# Side-chain choices in a minibinder for a DUF3775 protein

The surface this binder covers, on a DUF3775 domain-containing protein from Pseudomonadota, is built from helices and their neighbouring loops. It carries many acidic side chains, mixed with some basic and hydrophobic ones. The binder is a 69-residue miniprotein with two helices.

Target sequence: MLEVTTDKVAHVILRARELDVKTAAWDDDADSDDATSDAILEDRPDDATRQELREFLDSLNEDEQASLIALAWIGRGTYAPGELDEAIATAKTEHGNNPVDYLFGLPLLPDYLEDALDQLGYSVEEAEEGIVRRT

Starting design: SGAEEARRARRDRIKRQMRALYRQFRQFVAYVDDVRAAVGRPSGAFRRMAKRTLKQFRAQMMSLLRQWP

The predicted pose of the binder on its target:
């Protein structure tokens, strides 16, 4: 059973994508030979975004954090969507001490989370369609 | 309530727009990476275009995030 709401997952997706677009632009500026090395230290555009995402993830309880890791594993293809409960239990066992650092270490985290929600059938359009059809 | 339904509809629209924008961003990054792999040192004109385009993606993403309720 997924222990995190889809709104919270969507928040992580949004913030992780924000960080990606900021990091890509920063990397290109860092290759510049412009004489602004002090400005580079002041203009690290991803610091606040990374900290805000970390604080959000830290605010989640252990069950929610394990659910995010399990979703990422399903989106990556490590677990099938029918194995959600097994993935959550494994996430608690293997990463319960440092789940936030583990999540930050996953490249493509927002894509994994989005793909997992699709595989599990969590979609506002699909949910609305299902409600209409069953009424 | 109607206010809650309107907020959900706005969030869903913004999610769809962000997903589309992010996919275009990832495709462009992949294109830039392919060019770097093929030529090693892209031209200054190419690098300036890539930088401008990445900044445009960033600005558009930040605009959508500001609309997030």
């Amino acid at each position: 059973m997924l222990e995190v709401t889809t709104d919270k997952v969507a928040h992580v997706i949004l913030r992780a994508r924000e960080l990606d677009v900021k990091t890509a632009a920063w990397d290109d500026d860092a290759d510049s030979d412009d004489a602004t090395s002090d400005a580079i230290l002041e203009d690290r555009p991803d610091d606040a975004t990374r900290q805000e995402l970390r604080e959000f993830l830290d605010s989640l309880n252990e069950d929610e954090q394990a659910s995010l890791i399990a979703l990422a594993w399903i989106g990556r293809g490590t677990y099938a969507p029918g194995e959600l409960d097994e993935a959550i239990a494994t996430a608690k066992t293997e990463h319960g001490n440092n789940p936030v650092d583990y999540l930050f270490g996953l490249p493509l985290l927002p894509d994994y989370l989005e793909d997992a929600l699709d595989q599990l059938g969590y979609s506002v359009e699909e949910a609305e369609e299902g409600i209409v059809r069953r009424t | 309530s109607g206010a809650e339904e309107a907020r959900r509809a706005r969030r869903d629209r913004i999610k769809r727009q962000m997903r589309a924008l992010y996919r275009q961003f990832r495709q462009f990054v992949a294109y830039v990476d392919d060019v770097r792999a093929a030529v090693g040192r892209p031209s200054g004109a190419f690098r300036r275009m890539a930088k401008r385009t990445l900044k445009q993606f960033r600005a558009q993403m930040m605009s959508l995030l500001r609309q997030w309720p």

All structures and binding effects here are computed rather than measured, so they may be mistaken. Each variant is built on the best design so far and compared with it, and edited residues always belong to the binder.

Variant 1. The Met61→Phe variant shows far better predicted binding. The starting design has no reliable placement on the target, but with phenylalanine at this helix 2 position the binder settles, its new ring against the target's Arg17, Glu18 and Val21. A broad ring plausibly covers the valine and the carbon stems of the charged residues better than flexible methionine. The edit is kept.

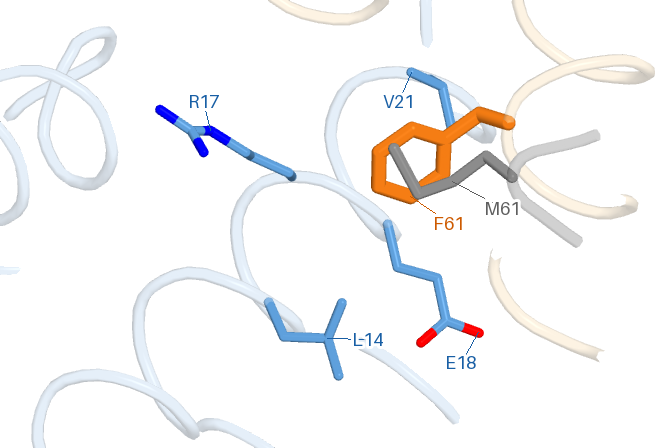
Met61→Phe, with the old side chain in gray, the new one in orange, and target residues Leu14, Arg17, Glu18 and Val21 in blue. Dashes in these pictures mark polar contacts in a single prediction; some don't hold up in repeat predictions, and the text doesn't count them.

Variant 2. For Tyr22→Phe, the predicted consequence is a large loss in binding. On helix 1, the tyrosine rests against the target's Arg17 and hydrogen-bonds to its Asp20. Phenylalanine lacks only the hydroxyl, yet the binder no longer docks convincingly, which suggests that this bond helps position it. Tyrosine stays.

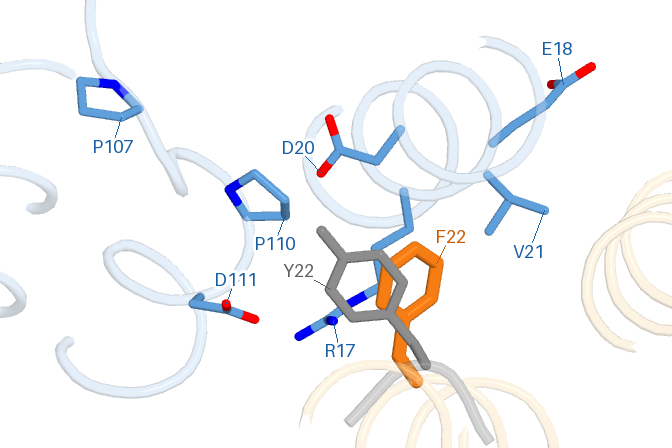
Tyr22→Phe among target residues including Arg17, Asp20, Val21 and Pro110.

Variant 3. Predicted binding after Lys55→Arg is on par with that of the best design so far. The helix 2 lysine has no lasting contact, and arginine only grazes the target's Ala25 while keeping the same charge. The edit is not adopted.

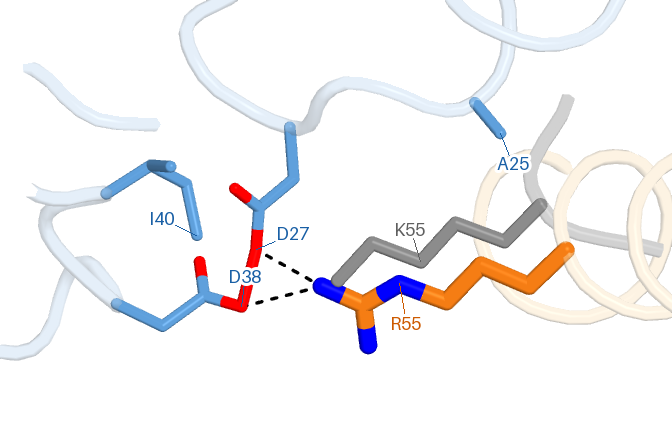
Lys55→Arg with the target's Ala25, Asp27, Asp38 and Ile40.

Variant 4. Introducing Met62→Val is expected to lower binding sharply. Methionine reaches from helix 2 to the target's Glu18 and Lys22, whereas the valine variant finds no dependable placement. Valine may be too short to span that gap, and its branched shape is less suited to a helix. Methionine stays.

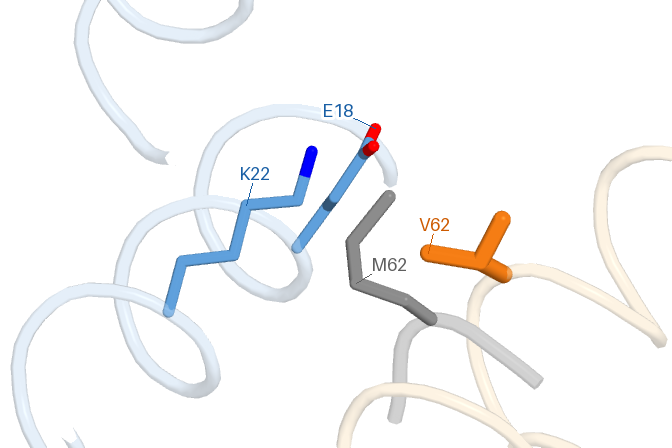
Met62→Val beside the target's Glu18 and Lys22.

Variant 5. Arg48→Tyr is predicted to make a looser binder. Neither side chain holds a steady contact with the target from this helix 2 position, so the contacts do not explain the loss. The edit is dropped.

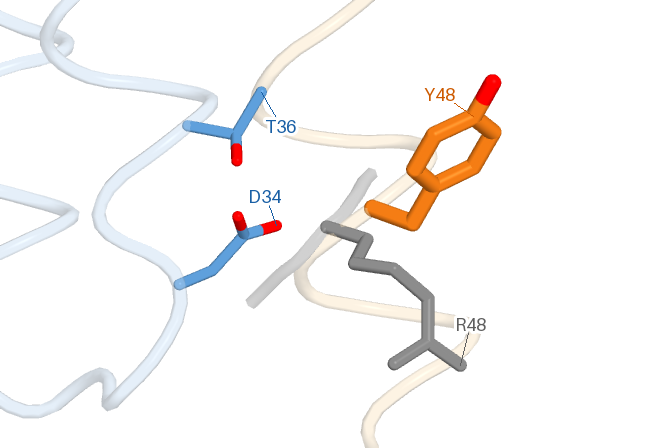
Arg48→Tyr with the target's Asp34 and Thr36.

Variant 6. The Arg19→Tyr variant shows far poorer predicted binding. The helix 1 arginine forms a salt bridge with the target's Glu114. Tyrosine lies against the target's Glu114 and Arg17 but has no charge to pair, which probably accounts for much of the loss. The binder's Leu54 and Arg58 also let go of the target's Ala24 and Val21, although its Tyr22 picks up that valine. Arginine stays.

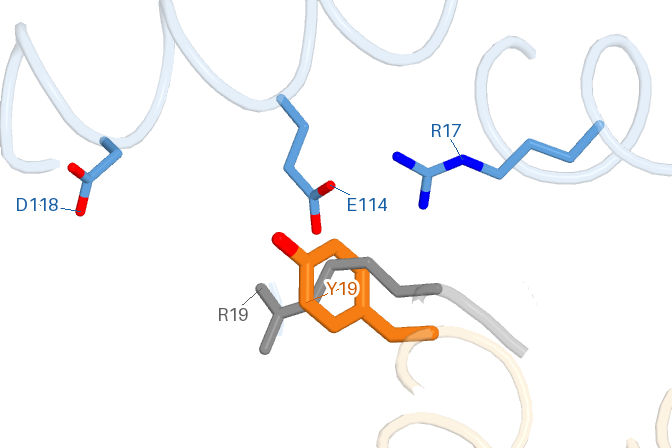
Arg19→Tyr with the target's Arg17, Glu114 and Asp118.

Variant 7. Arg58→Ala brings a predicted gain in binding. Arginine on helix 2 lies against the target's Val21 and Lys22, while alanine touches only the valine. Removing a positive charge beside a lysine may help, as may alanine's preference for helices. The binder's Arg41 also gains a salt bridge to the target's Asp31, and binder Lys55 meets target Ala25. The edit is kept.

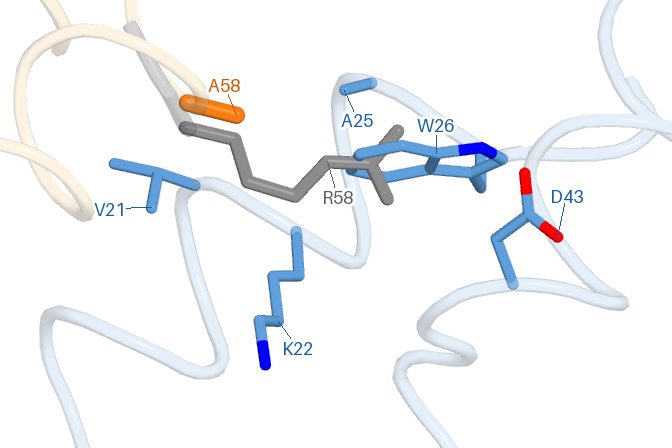
Arg58→Ala with target residues including Val21, Lys22 and Ala25.

Variant 8. Modelled binding after Arg8→Pro is worse than that of the best design so far. A light touch on the target's Glu129 disappears, though the binder's Tyr22 gains packing against the target's Asp20. Proline cannot donate a backbone hydrogen bond and may disturb helix 1. Arginine stays.

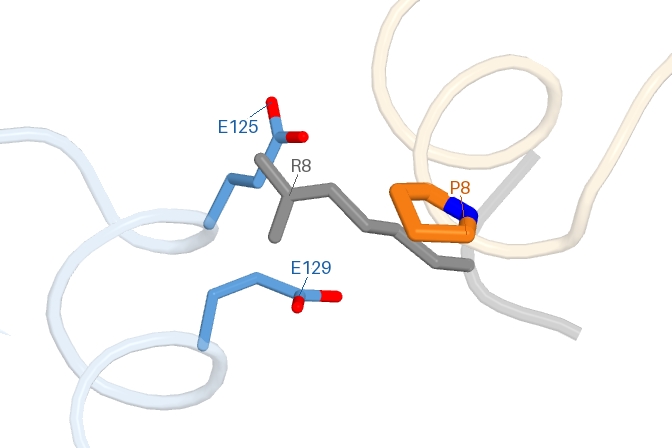
Arg8→Pro with the target's Glu125 and Glu129.

Variant 9. Introducing Tyr22→Gln is predicted to weaken binding greatly. Tyrosine's contacts with the target's Arg17 and Asp20 give way to an uncertain placement of the whole binder. Since neither phenylalanine's ring nor glutamine's polar tip is enough, the site seems to need both ring and hydroxyl. Tyrosine stays again.

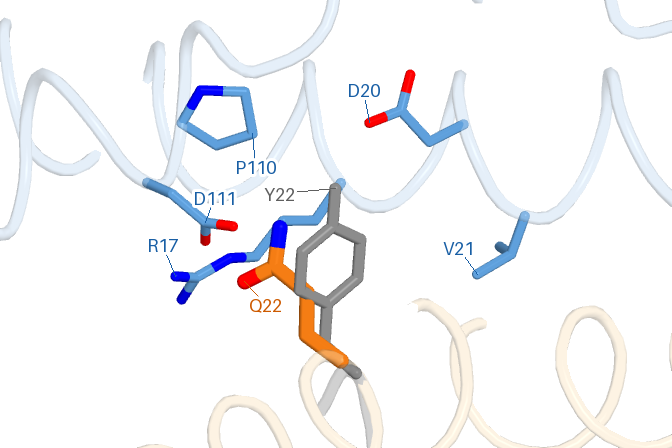
Tyr22→Gln overlaid on the earlier design's pose, with target residues including Arg17, Asp20 and Val21.

Variant 10. Glu5→Leu + Lys51→Ala + Phe61→Leu is expected to make a much looser binder. Beforehand, the binder's Glu5 has no steady partner, its Lys51 hydrogen-bonds to the target backbone at Ala25 and Asp27, and its Phe61 covers the target's Arg17, Glu18 and Val21. Afterwards, no trustworthy complex emerges. Losing either the hydrogen bonds or the ring could matter, but this variant cannot separate the edits. None is kept.

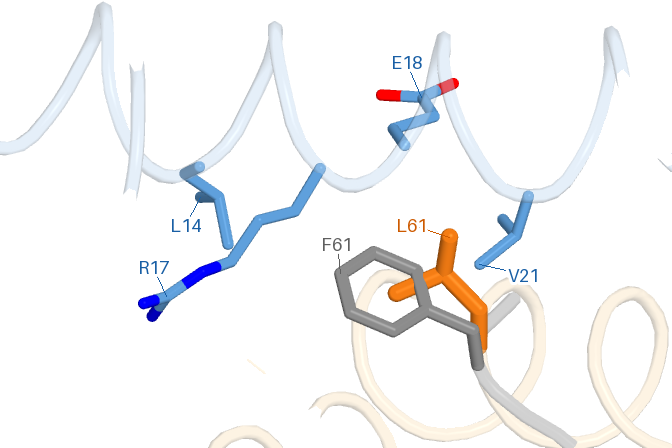
Phe61→Leu overlaid on the earlier design's pose, with the target's Leu14, Arg17, Glu18 and Val21.

Variant 11. The Lys55→Val variant shows much poorer computed binding. Lysine by now rests on the target's Ala25, which valine hardly reaches. The binder shifts, losing the salt bridge from its Arg41 to target Asp31 and gaining one from its Lys51 to target Asp29. Given that arginine is tolerated, length or positive charge may matter near this acidic loop. The edit is dropped.

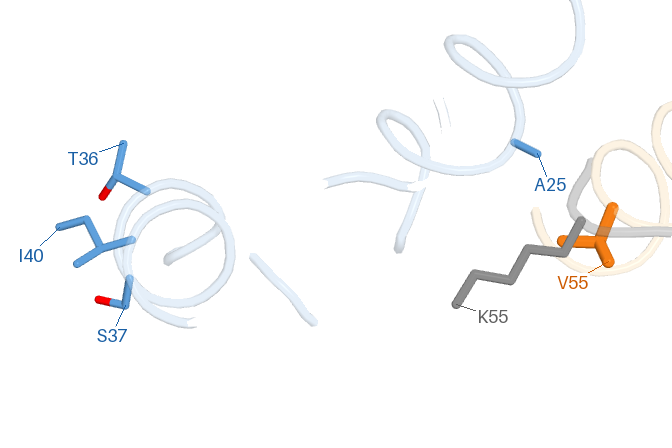
Lys55→Val with the target's Ala25, Thr36, Ser37 and Ile40.

Variant 12. For Glu5→Leu alone, the predicted result is a loss in binding. Neither residue engages the target from this spot early in helix 1, yet the binder shifts and its Lys55 leaves the target's Ala25, for no evident reason. The loss is smaller than in variant 10, suggesting that one or both of the other edits there also hurt. Glutamate stays.

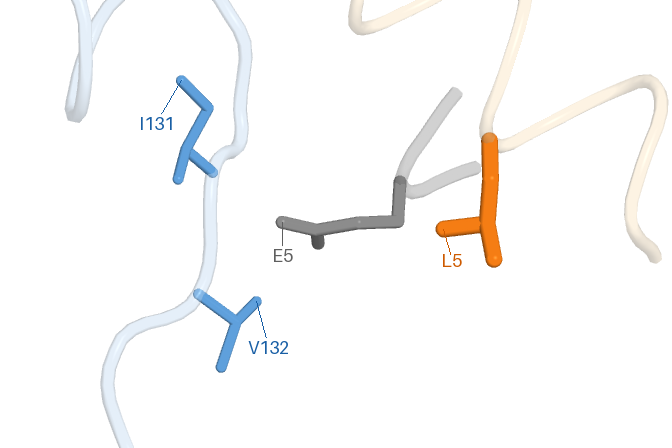
Glu5→Leu with the target's Ile131 and Val132.

Variant 13. Predicted binding after Leu65→Phe is far worse than that of the best design so far. Leucine, late in helix 2, sits on the target's Leu14 and Glu18. Phenylalanine keeps the glutamate but trades the target's Leu14 for its Arg15. New contacts elsewhere, including a salt bridge from binder Arg47 to target Asp33, apparently cannot replace the fit between two leucines. Leucine stays.

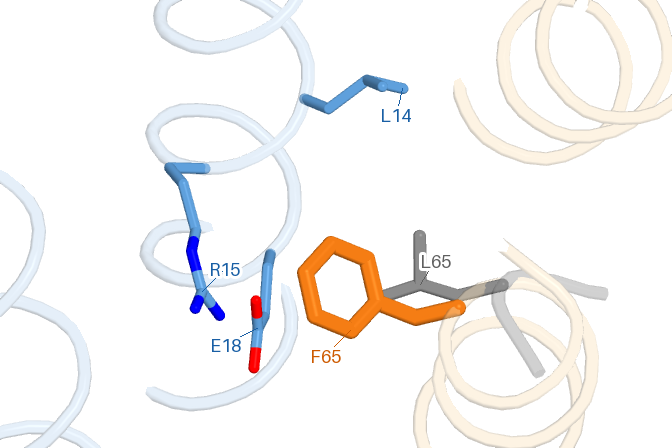
Leu65→Phe with the target's Leu14, Arg15 and Glu18.

Variant 14. Introducing Arg47→Tyr is expected to lower binding. Tyrosine on helix 2 presses against the target's Asp31, which arginine only brushes, but the binder's Arg41 loses its salt bridge to that aspartate. A neutral ring may suit the acidic loop less well than a positive charge. The edit is dropped.

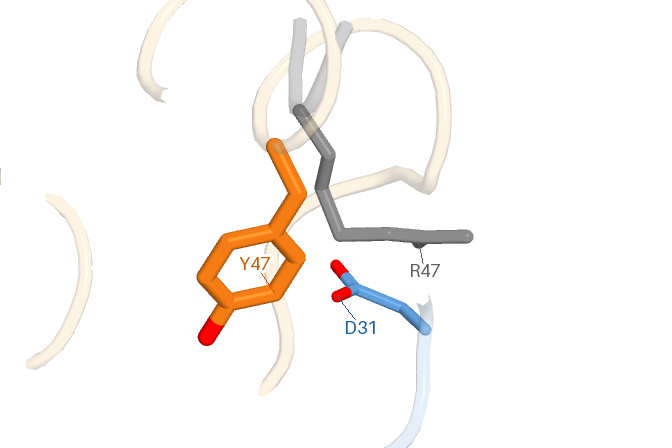
Arg47→Tyr beside the target's Asp31.

Variant 15. Phe25→Ser is predicted to make a tighter binder. The helix 1 phenylalanine covers the target's Asp20, Val21 and Ala24, while serine just skims the last two. However, binder Tyr22 now lies against target Asp20 and Val21, and binder Arg19 against target Arg17, so the bulky ring may have been obstructing its neighbours. The edit is kept, even though binder Arg41 loses its salt bridge to target Asp31.

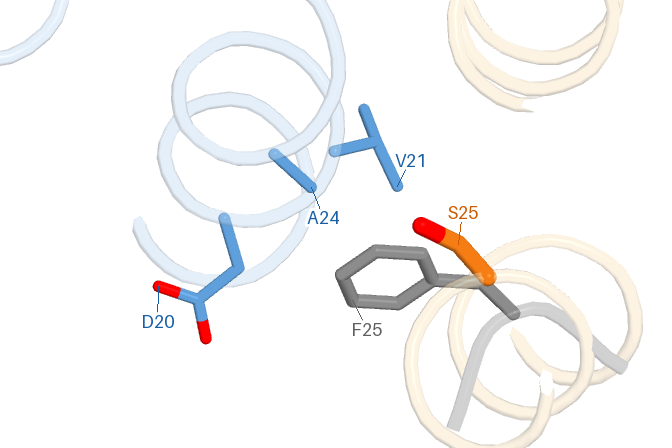
Phe25→Ser with the target's Asp20, Val21 and Ala24.

Variant 16. The Lys15→Phe variant shows better predicted binding. Lysine has no stable partner, whereas phenylalanine reaches from helix 1 to the target's Ile13, Leu14, Glu114 and Val124. Covering this largely hydrophobic patch probably drives the gain. Elsewhere, binder Arg7 gains a salt bridge to target Glu128, while the binder's Tyr22 and Arg26 lose contacts with the target's Pro110 and Pro107, respectively. The edit is kept.

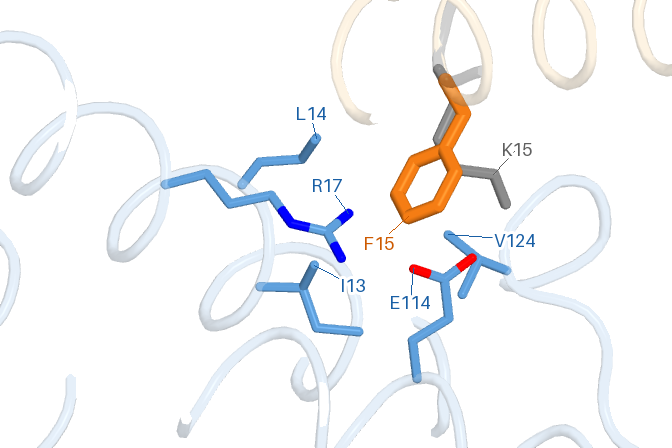
Lys15→Phe with target residues including Ile13, Leu14, Glu114 and Val124.

Variant 17. Computed binding after Asp12→Arg + Lys55→Arg + Trp68→Leu is better than that of the best design so far. On helix 1, the binder's Arg12 keeps contact with the target's Glu125 without placing a negative charge beside it. Its Arg55 retains lysine's packing on the target's Ala25 and Trp26 and adds a hydrogen bond to that alanine's backbone. In the binder's tail, Leu68 gives up tryptophan's contact with target Leu14 and only grazes target Arg133. Relieved repulsion and the new bond are both plausible contributors, but no single edit can take the credit. All three are kept.

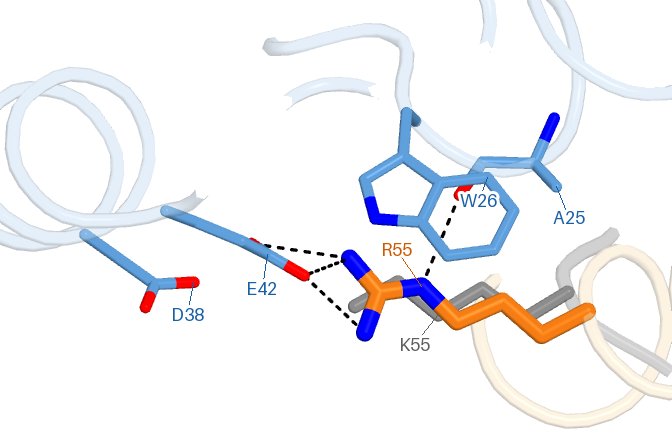
Lys55→Arg with the target's Ala25, Trp26, Asp38 and Glu42.

Variant 17 is the best design overall and is predicted to bind far better than the start. It carries Asp12→Arg + Lys15→Phe + Phe25→Ser + Lys55→Arg + Arg58→Ala + Met61→Phe + Trp68→Leu.

Final design: SGAEEARRARRRRIFRQMRALYRQSRQFVAYVDDVRAAVGRPSGAFRRMAKRTLRQFAAQFMSLLRQLP

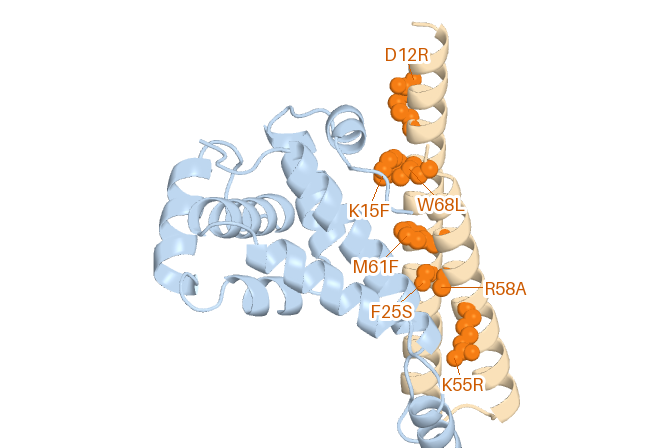
The whole final complex, with the target in pale blue, the binder in pale orange and side chains that differ from the start as orange spheres.

The predictions favor a binder that covers the target helix from Leu14 to Ala25 with well-fitted hydrophobic side chains. On the binder, that means phenylalanine at 15 and 61, methionine at 62 and leucine at 65, with Tyr22 supplying both a ring and a hydrogen bond to the target's Asp20. Bigger is not always better, since small residues are preferred at binder positions 25 and 58.

Around this core, the predictions favor positive charge facing the target's acids, most clearly binder Arg19 against target Glu114, along with a long, basic side chain at binder position 55. They argue against valine at 55 or 62, phenylalanine at 65, proline at 8, leucine at 5, and tyrosine in place of the arginines at 19, 47 and 48.